The target was a DUF3859 domain-containing protein from Rhodobacterales.

Target sequence: MKKMCLTRTRSAFALYLAATLAAGMAWGNVASAEEDDFVSTEVGFFEAGVICAQASNVVRDAPDTLAGSTHVIEDAPPFVSEGRIVPAVLGIGFGVRSGLATEFGQDGVLMTITHPPLGGSGVTQQSFISNIGSSTAPSVTFYQFDYGYELALGEWVMTASRDGDTLYETTFTVVSPSALPDLAGVCGYLDLLS

Starting minibinder: RPVIADNYERFEYLDDDDDDWIAVELRGGKSLPGQLAYARVGSRSEEEALEKVREALRRKGYEVVSIDDVEQREDADGRLYWLIEFTVEELR

Backbone model:
Amino acid sequence: MKKMCLTRTRSAFALYLAATLAAGMAWGNVASAEEDDFVSTEVGFFEAGVICAQASNVVRDAPDTLAGSTHVIEDAPPFVSEGRIVPAVLGIGFGVRSGLATEFGQDGVLMTITHPPLGGSGVTQQSFISNIGSSTAPSVTFYQFDYGYELALGEWVMTASRDGDTLYETTFTVVSPSALPDLAGVCGYLDLLS
Amino acid sequence: RPVIADNYERFEYLDDDDDDWIAVELRGGKSLPGQLAYARVGSRSEEEALEKVREALRRKGYEVVSIDDVEQREDADGRLYWLIEFTVEELR
């Protein structure tokens, strides 16, 4: 509740300009992944987009991933883009913020991520256990690029399921950073390397 | 590598002999003293609902520190339940 519902209590006296700017969305927002999204009727809140990488010392075993674990964080990070086009840079990630159409969420959500062959291993699929929040407290599950072997260009598909039923499925397109230079730098990772 | 924002813990159960149910959502992580929590309890009375909440939480290793709000609500099927806001501490 603290970070999800906060702010924007400022008076909205000048709302008219936002509607015209939505039609001018960047070339990257034409990604076909949004046309392919599946969202079950059990899901009452669904957003997907680009997220800056998060540091954590808390981990959970995830033997069906290359890293062998998931990082656990307490605060859901904000999206820095609501598109499905992701620049392939260290320090960027992408994922889903979602909640069931109930006051409570559920655990035991199987996340399956399919992707192009990752460097060195040739792996094309990973999976791990996550959760899904509620409509008032949506949760975030995402994949972040911490290692160079992860920077595989192409389609990355995230599928959430529970008890054999698909809750949602969404596709991200990972592209060269030169295709989206402003987004590639938004998380500040490239500045730290320079 | 995968990342999960796990800003709550949820558990639920039904009594074997009874249609009553409890679902609890703890927010702010397990290790924080006095963390905020919510419960929905199908029960006949407020007093019974509070007793079920305390019992369920103790079985999970938590103690209720304060009851901050109690409301009677109606679900989508017209069934009445108790929505309880409370603060818990982890038992050591």

All structures and effects described here were computed by prediction, and none was measured.

## Candidate 1

Val3Tyr/Tyr38Lys gave a better predicted binder than the starting design, which could not be placed confidently on the target. Tyr3, in the binder's first strand, paired its backbone with target Phe142. Its ring lay against target Gln54, His71 and Phe142, and it hydrogen-bonded to target Gln144 and Asp146. Lys38, in the fourth strand, made no consistent contact. Tyr3 seemed the likelier contributor, although the substitutions were not separated. Both were kept.

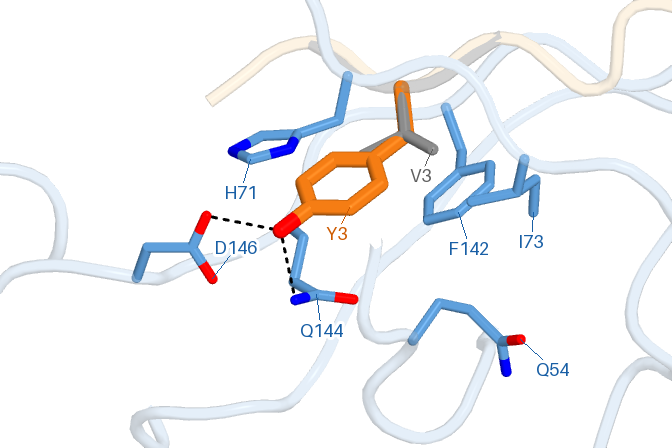
Val3Tyr near target His71, Phe142, Gln144 and Asp146, with the old side chain gray, the new one orange and target residues blue. The close-ups each come from a single predicted structure, whose polar contacts are dashed; the discussion ignores those that don't recur across predictions.

## Candidate 2

Pro2Arg/Ala5Met was computed to be strongly unfavorable, and no reliable pose remained. In the binder's first strand, Pro2 had rested against target Thr65, Thr70, Phe128 and Tyr143, and Ala5 against target Ile73, Ala76 and Val140. Both had also formed backbone hydrogen bonds with the target. Longer side chains may have crowded this pairing, but neither could be blamed individually. The pair was discarded.

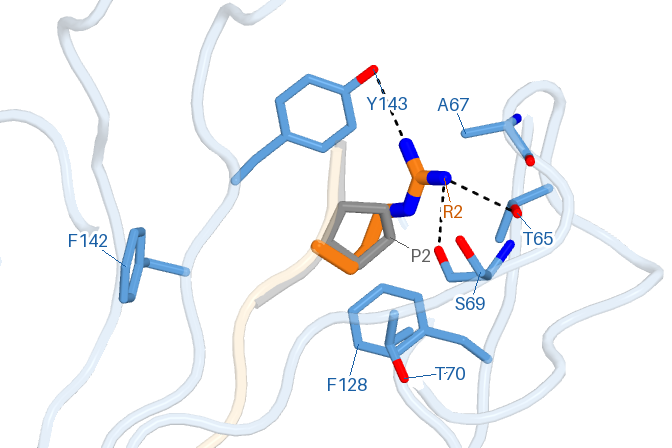
Pro2Arg near target Thr65, Thr70, Phe128 and Tyr143.

## Candidate 3

Arg73Lys left predicted binding essentially unchanged. The substitution preserved a positive charge in the binder's fifth strand, and neither side chain touched the target consistently in this design. Candidate 1 remained the best design so far.

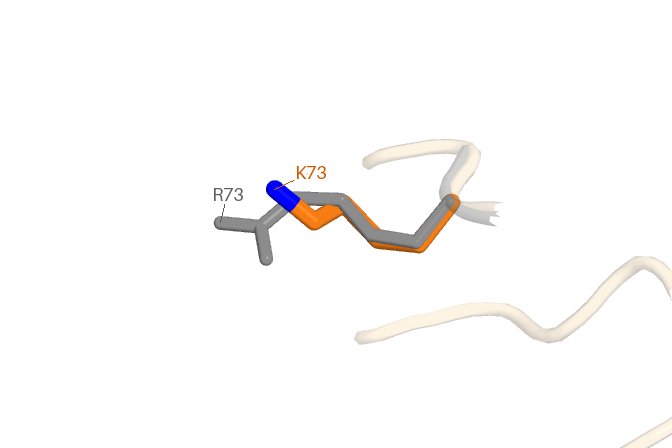
Arg73Lys, with the old binder overlaid on the new pose and no target residue near enough to draw.

## Candidate 4

Tyr3His/Ala5Leu was expected to hurt, and it left the binder's placement uncertain. Histidine's shorter side chain might not reach target Gln144 and Asp146 as tyrosine had, while leucine added bulk beside target Ile73 and Val140. Either could have mattered, and neither was retained.

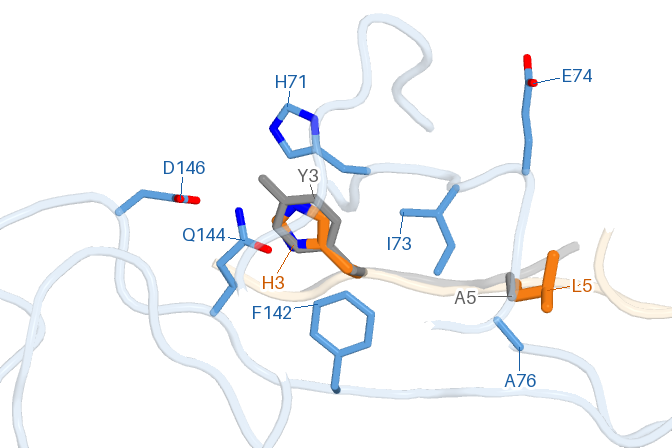
Tyr3His/Ala5Leu near target His71, Ile73, Gln144 and Asp146.

## Candidate 5

With Arg1Pro/Leu83Phe, the design was expected to be a much stronger binder. Pro1 gave up arginine's hydrogen bonds to target Ser69, His71 and Glu150. It kept the backbone bond to target Gln144 and the packing against target Ala67, His71 and Asp146, and it added target Tyr147. In the sixth strand, Phe83 reached target Glu103, whereas leucine had made no lasting contact.

The pose shifted, allowing binder Tyr8 and Arg10 to hydrogen-bond to the backbone of target Ala137 and Gly105, respectively. Binder Glu25 also settled against target Phe104. The benefit could not be divided between the substitutions, and together they gave the best design so far.

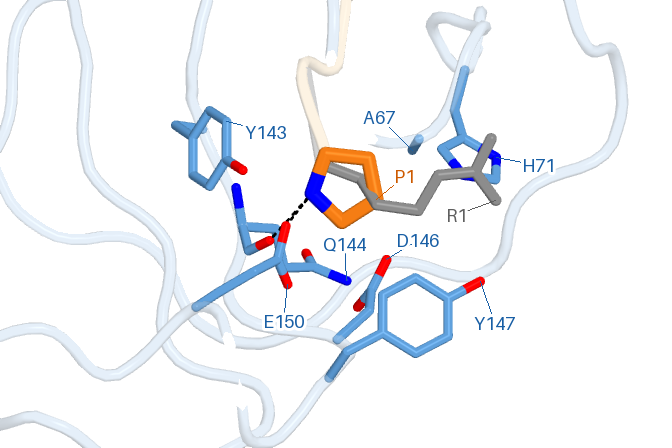
Arg1Pro near target Ala67, His71, Asp146 and Tyr147.

## Candidate 6

Tyr3Phe/Glu71Arg produced a far poorer predicted binder. Phe3 preserved most of the ring packing and the backbone pairing but, lacking a hydroxyl, lost the hydrogen bonds to target Gln144 and Asp146. Binder position 71, in the fifth strand, had no persistent contact in either form. The hydroxyl therefore appeared important, though an indirect effect of the charge reversal was not excluded. Both substitutions were dropped.

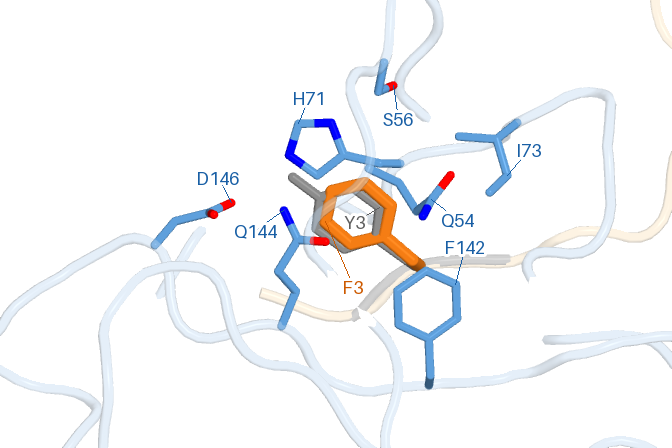
Tyr3Phe near target His71, Phe142, Gln144 and Asp146.

## Candidate 7

Ala5Leu alone was computed to be unfavorable. Leucine kept alanine's contacts and extended to target Glu74 and Asp75. Binder Asn7 gained hydrogen bonds, but binder Tyr8 lost its bond to target Ala137, and binder Arg10 no longer lay against target Gly105 and Gln106. The greasy bulk may have suited the acidic neighbors poorly or displaced the next strand. Ala5 stayed.

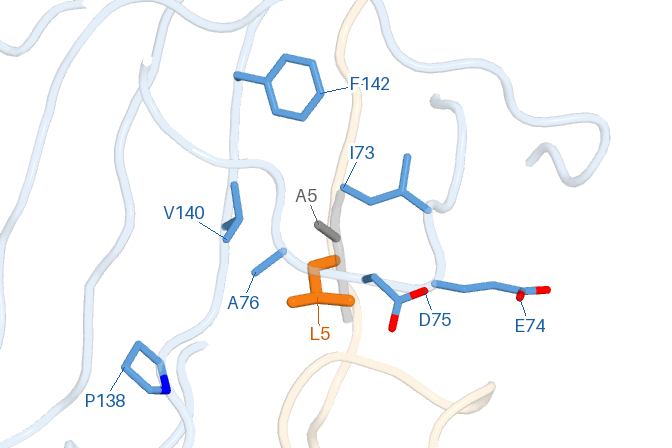
Ala5Leu near target Ile73, Glu74, Asp75 and Val140.

## Candidate 8

Arg40Asn was expected to hurt considerably. Arg40, in the binder's fourth strand, had formed a salt bridge with target Glu103 while lying against target Phe104. The shorter, neutral asparagine kept only the Phe104 contact. Binder Tyr81 also lost its hold on Glu103, and binder Lys38 its hydrogen bond to target Thr136. The salt bridge apparently organized this whole patch, and arginine was retained.

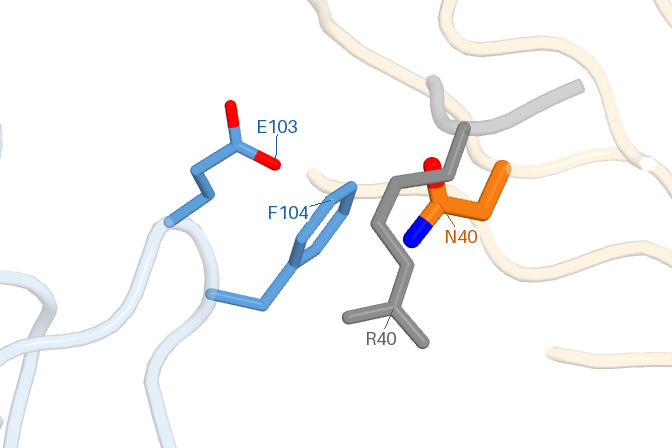
Arg40Asn beside target Glu103 and Phe104.

## Candidate 9

A much weaker binder was expected from Arg27Pro/Phe83Val. Proline removed a salt bridge between the binder's third strand and target Asp75, and its missing amide hydrogen may have disturbed the sheet. Val83 touched target Phe104 in place of Glu103, and binder Tyr8, Arg10 and Lys38 each lost a hydrogen bond. With the cause unresolved, both substitutions were set aside.

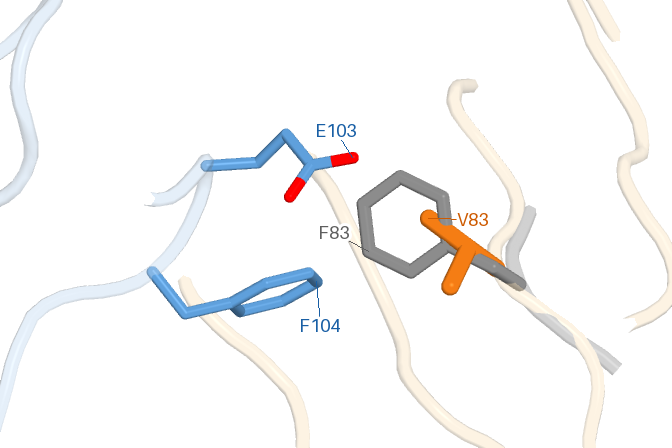
Phe83Val beside target Glu103 and Phe104, with the old binder overlaid on the new pose.

## Candidate 10

Pro2Lys/Asp6Asn was computed to be about neutral. The pose moved, and Lys2 left proline's site to take over Pro1's backbone bond with target Gln144. In the loop after the first strand, Asn6 still touched target Ser139 and hydrogen-bonded to the backbone of target Ile73, Glu74 and Val140. The new contacts seemed to balance those lost, and Candidate 5 remained the best design so far.

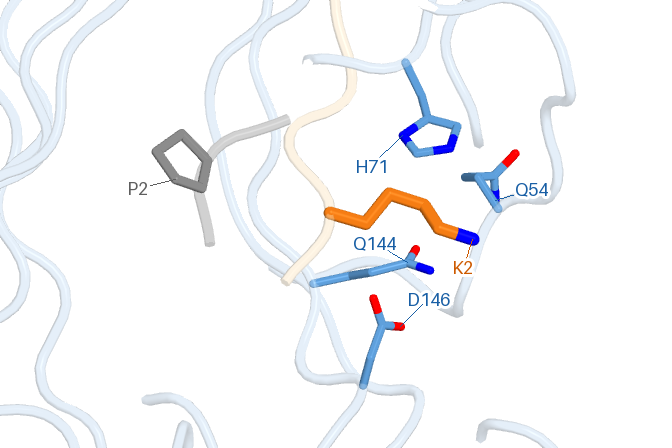
Pro2Lys near target His71, Gln144 and Asp146, with the old binder overlaid on the new pose.

## Candidate 11

Asp6Arg made a poorer predicted binder and was not kept. Arg6 preserved the backbone bond to target Ile73 but leaned on target Val72 instead of Ser139. Binder Tyr8 lost its bond to target Ala137 and found other partners. Given the tolerance of asparagine in Candidate 10, this loop position seemed to prefer a short polar side chain.

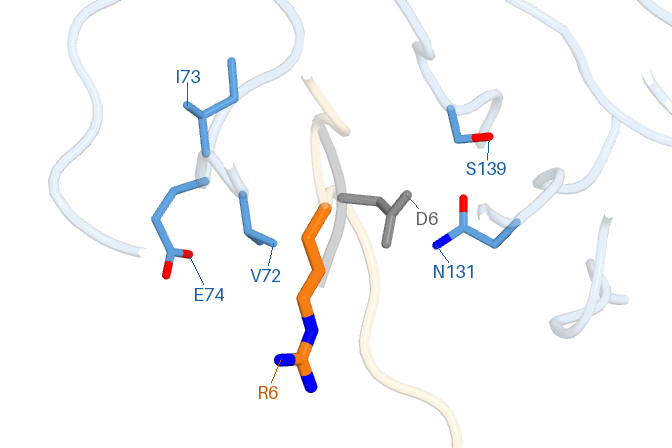
Asp6Arg near target Val72, Ile73 and Ser139.

## Candidate 12

Ala23Pro/Arg73Ser was expected to yield a weaker binder. Ala23, in the third strand, had only grazed target Phe104, and proline lost that contact. Binder Arg73, though uninvolved in Candidate 3, now formed a salt bridge with target Glu103 that serine could not replace. The pose changed, and binder Tyr8 and Arg10 lost hydrogen bonds. Either the missing charge or a distorted strand could have been responsible, and neither substitution went forward.

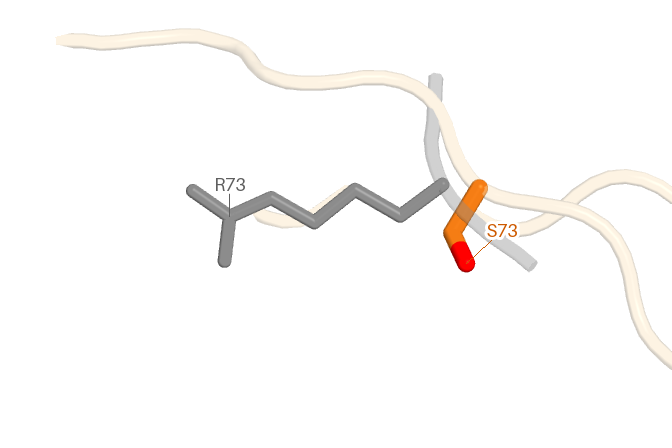
Arg73Ser, with the old binder overlaid on the new pose and no target residue within drawing range.

## Candidate 13

The pair Asp6Leu/Glu25Tyr was computed to be unfavorable. Leu6, like Arg6, exchanged target Ser139 for Val72. Glu25, in the binder's third strand, had packed against target Phe104 and hydrogen-bonded to the backbone of target Gly105. Tyrosine did neither and merely brushed target Glu74 in an altered pose. Both sites plausibly suited their original polar residues better, and those were retained.

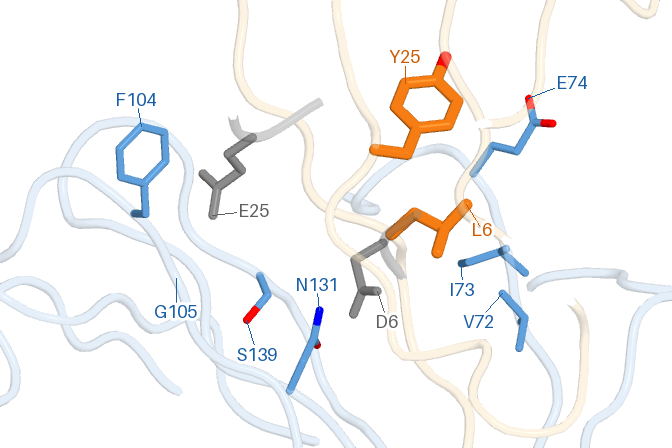
Asp6Leu/Glu25Tyr near target Val72, Glu74, Phe104, Gly105 and Ser139.

## Candidate 14

Pro1Ile/Phe83His resulted in a markedly poorer predicted binder. Ile1 kept most of proline's contacts and gained backbone hydrogen bonds, but it lost target Ala67. His83 no longer held contact with target Glu103, and the pose shifted. Both positions changed in Candidate 5 were again altered together, so their separate contributions stayed unknown. The pair was discarded.

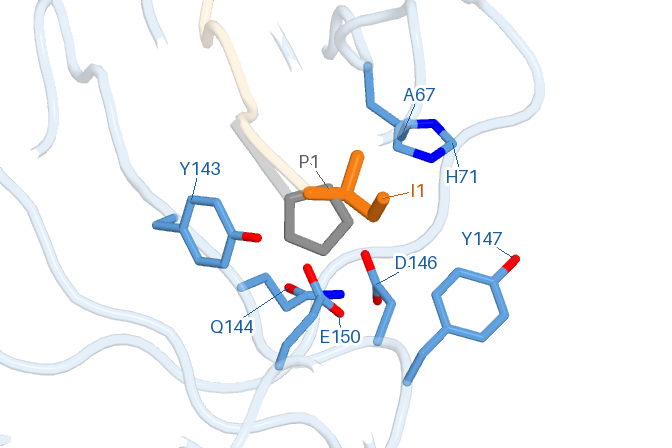
Pro1Ile near target Ala67, His71, Asp146 and Tyr147.

## Candidate 15

Ile4Thr was expected to help and was kept. Thr4, in the binder's first strand, preserved the backbone bonds to target His71 and Ile73 but gave up isoleucine's packing against target Thr70, Phe128 and Ser130. Binder Asp6 gained hydrogen bonds to target Asn131, and binder Tyr8 gained one to the backbone of target Ser139. Threonine is smaller yet still favors strands, so it may have let the neighboring residues settle closer.

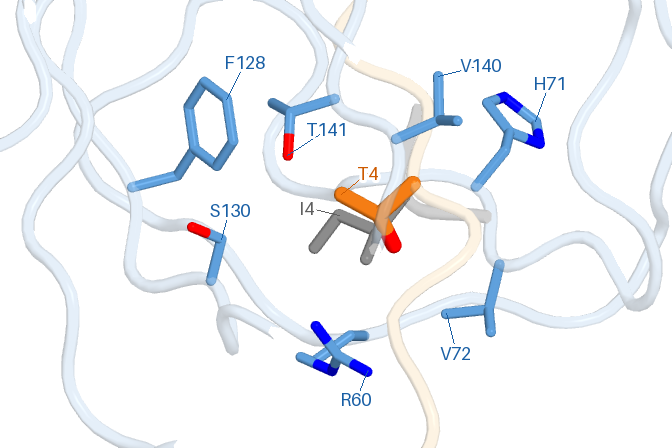
Ile4Thr near target His71, Phe128 and Ser130.

## What the predictions favored

Candidate 15 was the best design overall, carrying Arg1Pro/Val3Tyr/Ile4Thr/Tyr38Lys/Leu83Phe. It had a confidently modelled interface and was expected to be a far stronger binder than the starting design.

Final sequence: PPYTADNYERFEYLDDDDDDWIAVELRGGKSLPGQLAKARVGSRSEEEALEKVREALRRKGYEVVSIDDVEQREDADGRLYWFIEFTVEELR

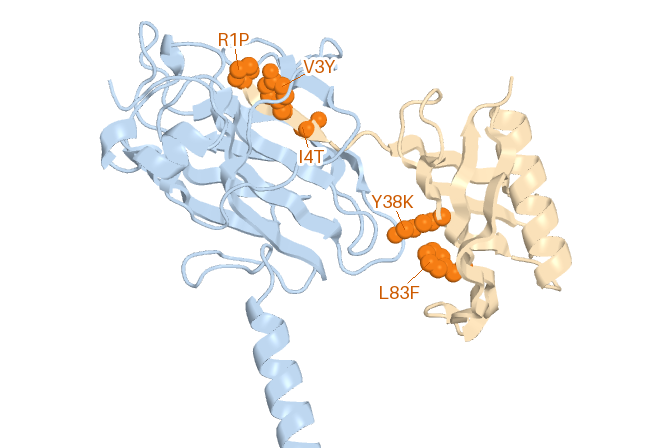
The final complex, with the target pale blue, the binder pale orange and side chains that differ from the start shown as orange spheres.

The predictions favored a binder whose first strand paired its backbone with two target segments, His71 to Ile73 and Val140 to Gln144. On that strand they favored compact prolines at positions 1 and 2, a tyrosine at 3 able both to pack and to hydrogen-bond, threonine over isoleucine at 4, and a small alanine at 5. Binder position 6 suited a short polar residue, and its aspartate ended in a salt bridge with target Arg60. Binder Tyr8 hydrogen-bonded to the backbone of target Ala137 to Ser139, while binder Arg10 paired with target Asp107.

A second patch, around target Glu103 and Phe104, favored positive and aromatic partners. Binder Arg40 had the clearest support, joined by Lys38, Arg73, Tyr81 and Phe83, with Glu25 alongside.

The predictions argued against bulk at binder position 5, arginine at 6 and loss of the Arg40 salt bridge. Less directly, since these came in pairs, they disfavored removing the Tyr3 hydroxyl, replacing Phe83 or Glu25, and putting proline in the third strand.